Nanobody edits against a YlbF family regulator

The target was a YlbF family regulator from Campylobacterales, possibly a single domain of it.

Target sequence: MNTVEMAYECACFKKSEYEAKKAFDNQQDAYNYANVLAELMNEEFCSTHQFVSQKTEDDNFIIGVFDNPNAGSCGTGSSDSSCDSGSCGC

Starting nanobody: ELQLVESGGGLVQAGGSLTVSCAASGDLLEYYITGWSRQAPGKERELVAEINRRGRTRYADTVKGRFTISRDNAKNTLYLQMNSLKPEDTAMYYCAAFSLYNHELSQHWGQGTQVTVSG

Co-folded model of the target and the binder:
Amino acid sequence: MNTVEMAYECACFKKSEYEAKKAFDNQQDAYNYANVLAELMNEEFCSTHQFVSQKTEDDNFIIGVFDNPNAGSCGTGSSDSSCDSGSCGC
Amino acid sequence: ELQLVESGGGLVQAGGSLTVSCAASGDLLEYYITGWSRQAPGKERELVAEINRRGRTRYADTVKGRFTISRDNAKNTLYLQMNSLKPEDTAMYYCAAFSLYNHELSQHWGQGTQVTVSG
């Protein structure tokens, strides 16, 4: 059994209905899920955070959540989809 | 339903080049994270190269600088250009595509194309 777990649940993740921890029968499925979920969140969530799949010493996976240094400011009053689509909570 | 068919495998001399292709039907590859994996006899399958939906690529360390993955969305085809081939590259090469559906991993695999490097 191999698991994929969120290191931190940001607001966008909490709204998404994805599981914070999910188990798989084998390492390859866990790897593929972690990779795909991280890329989906980077593409579709706000730009506030960056998500990175990381393998643990136990052959499990953690999706790291990091501040995106190029994230736009929140609350500018001008609705740009890259800024306002979850910029305050993701 | 997405179906994947690999082609272009064959016998090639060490130091040579080969392009393998993966033709997709039933859906568009651009909606998937796509890639190539390989499996040599008696070894576990390993990731070789991957290209995400935005076109960002990743490579296994063993092939960096020698292999190039690309996706032609107009032709719905994934490619792997293999240069400076070594006998260690001999394997069955599999095309794969991944997405999330209802929060679950969806994965699609081709049947593979054999690449044999002699010399």
């Amino acid at each position: 059994m191999n698991t994929v777990e969120m290191a931190y649940e940001c607001a966008c993740f909490k709204k998404s209905e994805y599981e914070a921890k999910k188990a798989f029968d084998n390492q390859q499925d866990a790897y593929n899920y972690a990779n795909v979920l991280a890329e989906l969140m980077n593409e579709e969530f706000c730009s506030t955070h960056q998500f990175v799949s990381q393998k643990t010493e136990d052959d499990n996976f953690i999706i790291g959540v990091f501040d995106n240094p190029n994230a736009g400011s929140c609350g500018t009053g001008s609705s740009d989809s890259s800024c306002d689509s979850g910029s305050c909570g993701c | 339903e997405l179906q994947l068919v690999e082609s272009g495998g064959g016998l090639v001399q060490a130091g040579g080049s080969l392009t393998v292709s993966c033709a997709a039907s039933g859906d568009l590859l651009e909606y998937y994270i796509t890639g190539w994996s390989r499996q040599a006899p008696g070894k576990e399958r390993e990731l070789v190269a991957e290209i995400n939906r935005r076109g960002r690529t990743r490579y296994a360390d063993t092939v960096k600088g020698r292999f190039t993955i690309s996706r032609d969305n107009a032709k719905n085809t994934l490619y792997l250009q293999m240069n400076s081939l070594k006998p260690e590259d001999t394997a069955m090469y599999y095309c794969a595509a991944f997405s999330l559906y209802n929060h679950e991993l969806s994965q699609h695999w081709g049947q593979g194309t054999q690449v044999t490097v002699s010399g």

The site was a mostly helical surface running from target Q28 to E43, with E17 and K22 alongside. It combined hydrophobic Y33, V36, L37 and L40 with polar residues and the acids D29, E39 and E43. All structures and binding effects described here were computed, not measured. Numbering is sequential along each chain, and every edit was to the binder.

Variant 1. L105V shortened a CDR3 leucine that lay against target N32, Y33 and V36. Predicted affinity following the edit turned out far lower than for the starting design. No reliable pose emerged, but valine, branching close to the backbone, may have lacked the reach to cover this patch.

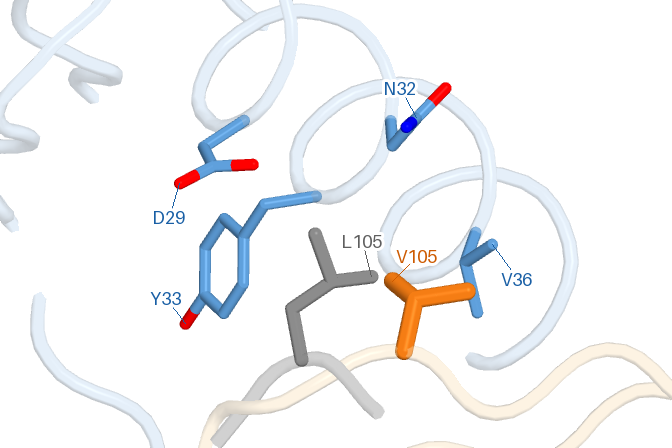
L105V beside target D29, N32, Y33 and V36, with the old side chain gray, the new one orange and target residues blue. The close-ups each come from a single predicted structure, whose polar contacts are dashed; the text counts only contacts that most of the models share.

Variant 2. L105H put histidine in place of the same leucine, over target N32, Y33 and V36. The mutant's modelled binding was greatly diminished. Its placement was uncertain, and a flat, polar ring was probably a poor substitute for leucine's nonpolar tip.

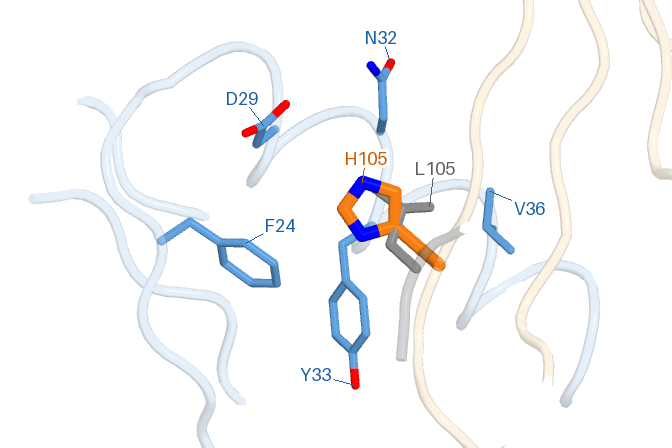
L105H with target F24, D29, N32, Y33 and V36.

Variant 3. R56G removed a CDR2 side chain with no lasting target contact, while L100I altered a CDR3 leucine touching target Y18, Y33, V36, L37 and L40. Put simply, the binder was predicted to stick about as before, and neither edit was kept. I100 held all those contacts except Y18, and binder H103 lost target S16 and Y18. Binder I33 reached target L40 and binder R53 gained a backbone hydrogen bond to target E43, but binder E50 neared the like-charged target E39. Gains and losses may have cancelled.

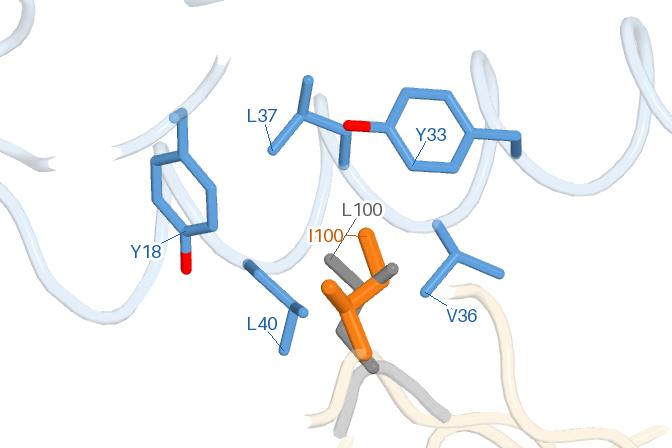
L100I with target Y18, Y33, V36, L37 and L40.

Variant 4. L100G removed the side chain that sat among target Y18, Y33, V36, L37 and L40. Computed affinity turned out lower. The model found no dependable pose; glycine presumably left the hydrophobic patch uncovered and loosened the loop.

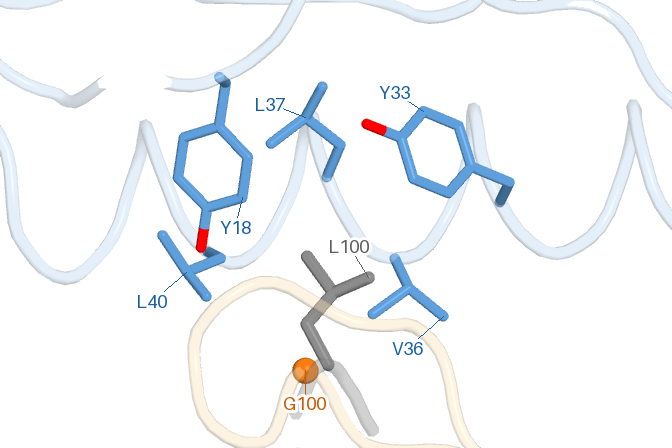
L100G laid onto the earlier design's pose, with target Y18, Y33, V36, L37 and L40.

Variant 5. I33V trimmed a CDR1 residue resting on target V36 and E39. The mutant's predicted binding was essentially preserved, and the starting design remained the running best. V33 touched only V36, while binder N52 settled against target E39, perhaps compensating.

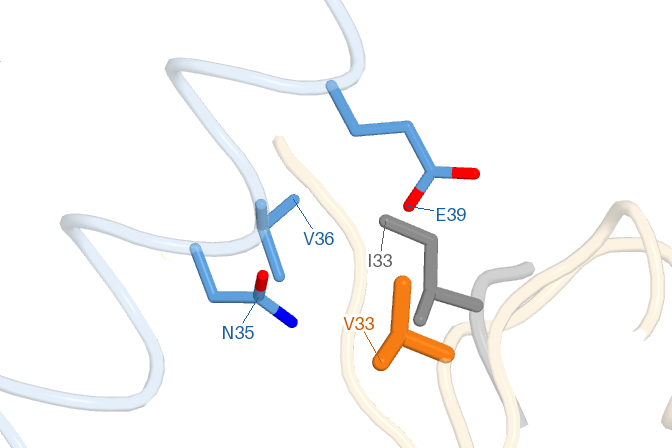
I33V with target N35, V36 and E39.

Variant 6. I33P exchanged that same isoleucine, on target V36 and E39, for proline. In short, the binder was expected to stick far less tightly. There was no trustworthy pose to inspect, though proline's restricted backbone and missing amide hydrogen could have distorted this end of CDR1.

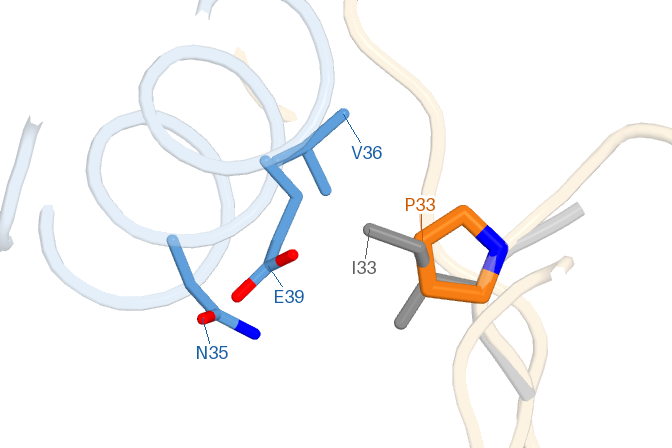
I33P laid onto the earlier design's pose, with target N35, V36 and E39.

Variant 7. R58K changed a CDR2 arginine hydrogen-bonded to target Y31 and N35, and L100I again changed the leucine on target Y18, Y33, V36, L37 and L40. Predicted affinity following the pair turned out far higher, making this the running best. K58 kept the N35 bond, and I100 kept all but L40. Binder E50 gained a hydrogen bond to target Y31, binder I33 met target N35, and framework R45 made a backbone hydrogen bond to target Q28. The smaller lysine may have let the interface settle differently, but neither edit was tested alone.

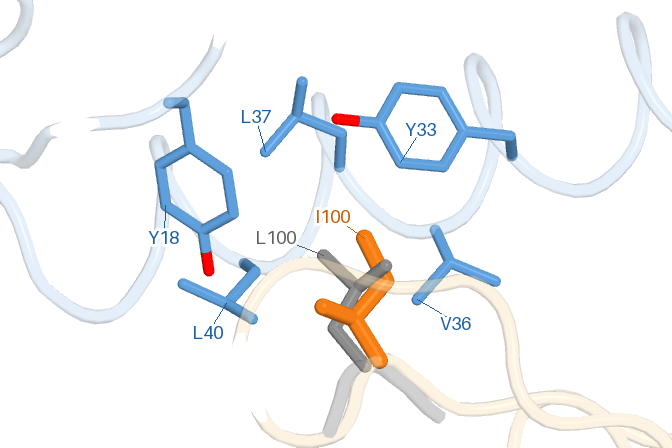
L100I with target Y18, Y33, V36, L37 and L40.

Variant 8. R53N replaced a CDR2 arginine that formed a salt bridge with target E43 and a backbone hydrogen bond with E39. The mutant's computed binding was sharply diminished. N53 only grazed E43, suggesting that this acidic edge called for arginine's charge and length.

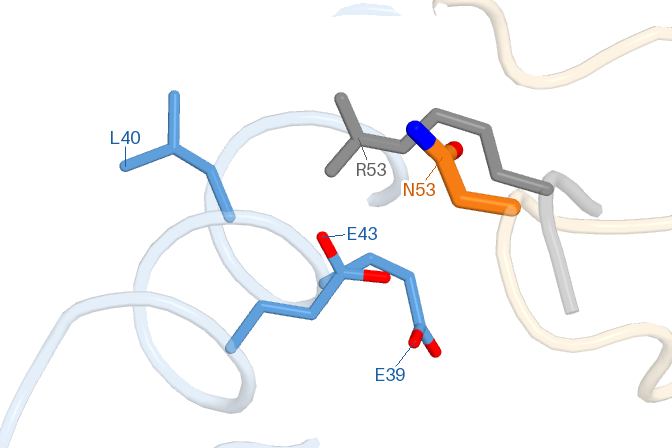
R53N with target E39, L40 and E43.

Variant 9. I100N placed an amide where isoleucine contacted target Y18, Y33, V36 and L37. Put simply, it made the modelled binder stick far less tightly. No convincing pose was found; burying a polar group on this hydrophobic surface was probably costly.

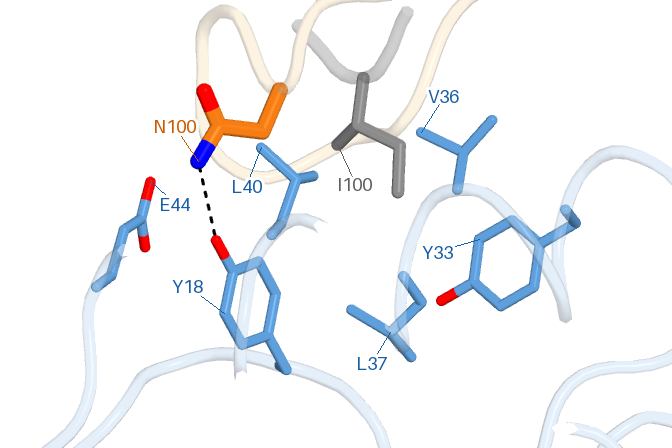
I100N with target Y18, Y33, V36, L37, L40 and E44.

Variant 10. Q107H changed a CDR3 glutamine hydrogen-bonded to target D29. Affinity after the edit was predicted to be much lower. Histidine hardly met D29, perhaps because its rigid ring could not position a donor as the flexible glutamine had.

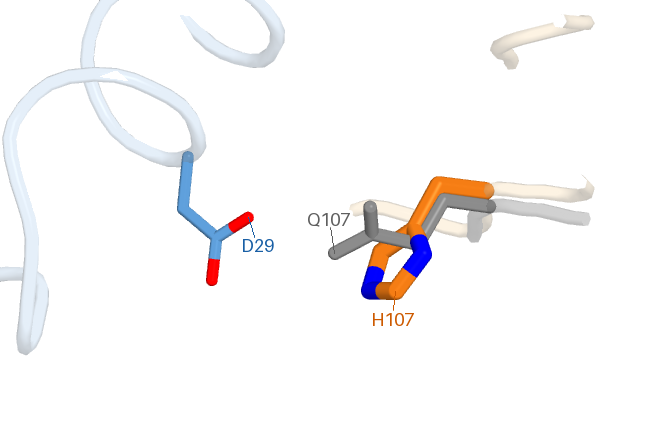
Q107H with target D29.

Variant 11. Y32P replaced a CDR1 tyrosine that had no consistent target contact. The mutant's predicted binding was enhanced, and it became the running best. P32 rested on target V36 and L40, although binder I100 lost target Y18 and binder H103 lost its hydrogen bond to the target S16 backbone. The added nonpolar contact, possibly with a stiffer loop, appeared to outweigh those losses.

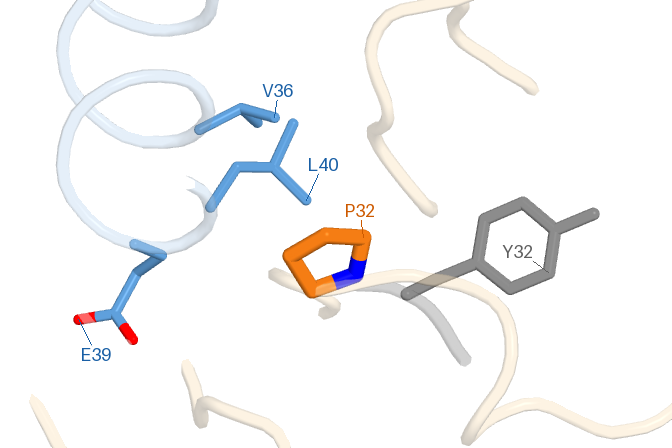
Y32P with target V36, E39 and L40, the old binder laid onto the new pose.

Variant 12. I33L moved the branch point of a side chain touching target N35, V36 and E39. In plain terms, the binder was predicted to hold less tightly. L33 lost E39, and binder E50 lost its hydrogen bond to target N35. Since valine had also given up E39 without evident cost, leucine's shape disturbing its neighbours seemed the likelier cause.

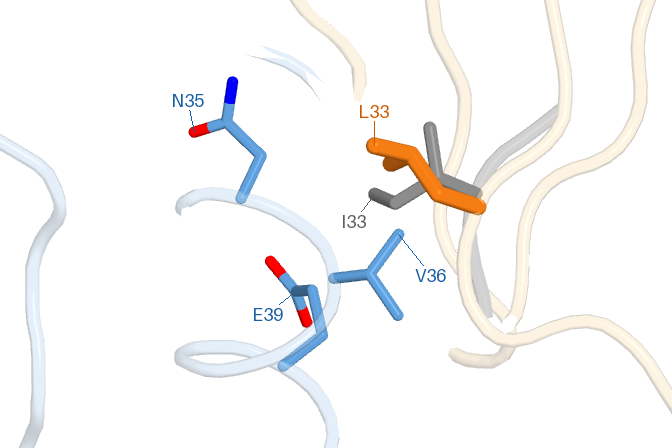
I33L with target N35, V36 and E39.

Variant 13. R54K swapped a CDR2 arginine that only brushed target N42. Computed affinity turned out about unchanged, and the edit was not carried forward. K54 made no persistent contact, consistent with a peripheral position.

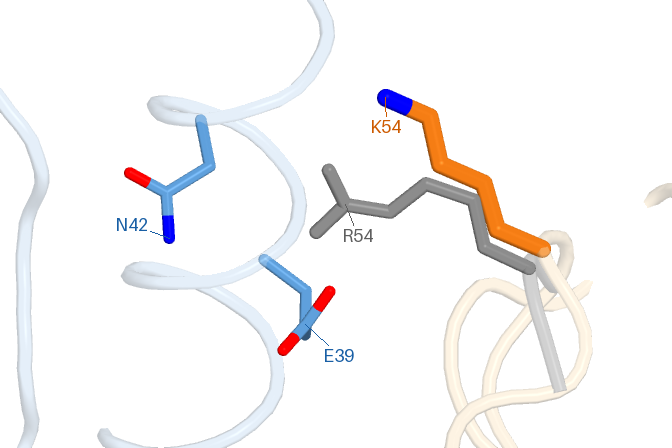
R54K with target E39 and N42.

Variant 14. E50I replaced a CDR2 glutamate that leaned on target Y31 and hydrogen-bonded to both Y31 and N35. The mutant's modelled binding was diminished. I50 touched both residues but could bond to neither, a loss that a new hydrogen bond from binder K58 to target S53 apparently did not repay.

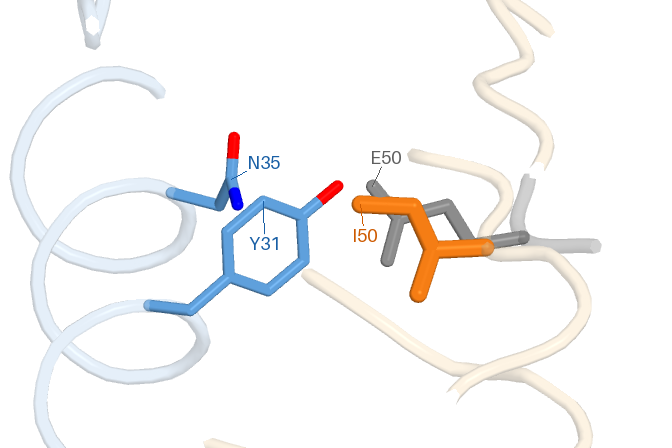
E50I with target Y31 and N35.

Variant 15. F98S removed a CDR3 aromatic ring lying against target N32. Put simply, the binder was expected to stick less tightly. S98 merely skimmed target V36, and binder Q107 lost its bond to target D29, so the ring may also have braced the loop.

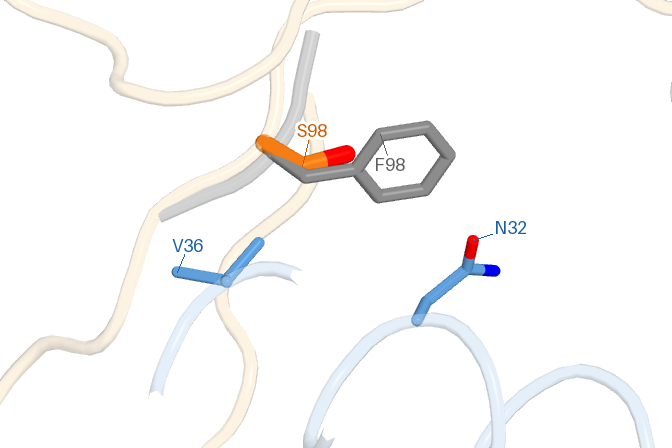
F98S with target N32 and V36.

Variant 16. L105D introduced an acid where leucine met target D29, N32 and Y33. Predicted affinity turned out far lower. D105 still touched Y33 but sat near the negatively charged D29, probably adding repulsion to the loss of nonpolar contact.

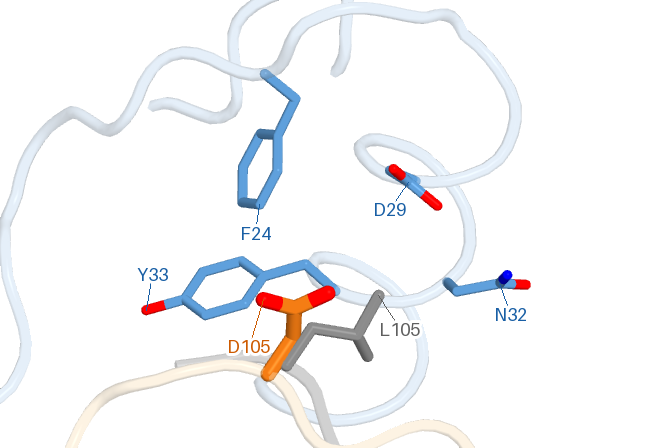
L105D with target F24, D29, N32 and Y33.

The overall best was variant 11, which carried Y32P, R58K and L100I and was predicted, with a confident interface, to bind far better than the start.

Final sequence: ELQLVESGGGLVQAGGSLTVSCAASGDLLEYPITGWSRQAPGKERELVAEINRRGRTKYADTVKGRFTISRDNAKNTLYLQMNSLKPEDTAMYYCAAFSIYNHELSQHWGQGTQVTVSG

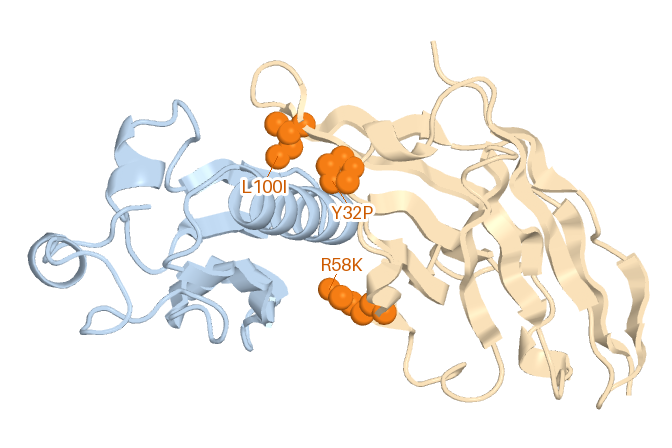
The final complex, with the target pale blue, the binder pale orange and side chains that differ from the start as orange spheres.

The predictions favored nonpolar cover for target Y33, V36, L37 and L40, supplied by proline at binder position 32, isoleucine or leucine at 100, and leucine at 105. Position 33 suited a beta-branched residue, isoleucine or valine, and binder F98 supplied a ring against target N32. Around this core they favored matched polar partners: binder E50 for target Y31 and N35, binder R53 for target E43, and binder Q107 for target D29. Lysine at 58 was favored together with I100, while position 54 accepted lysine or arginine. Binder N52 and E104 also paired with target E39 and K22, respectively, but were never varied. The predictions argued against glycine or asparagine at 100, shorter, polar or acidic residues at 105, proline or leucine at 33, serine at 98, and giving up the polar pairings at 50, 53 and 107.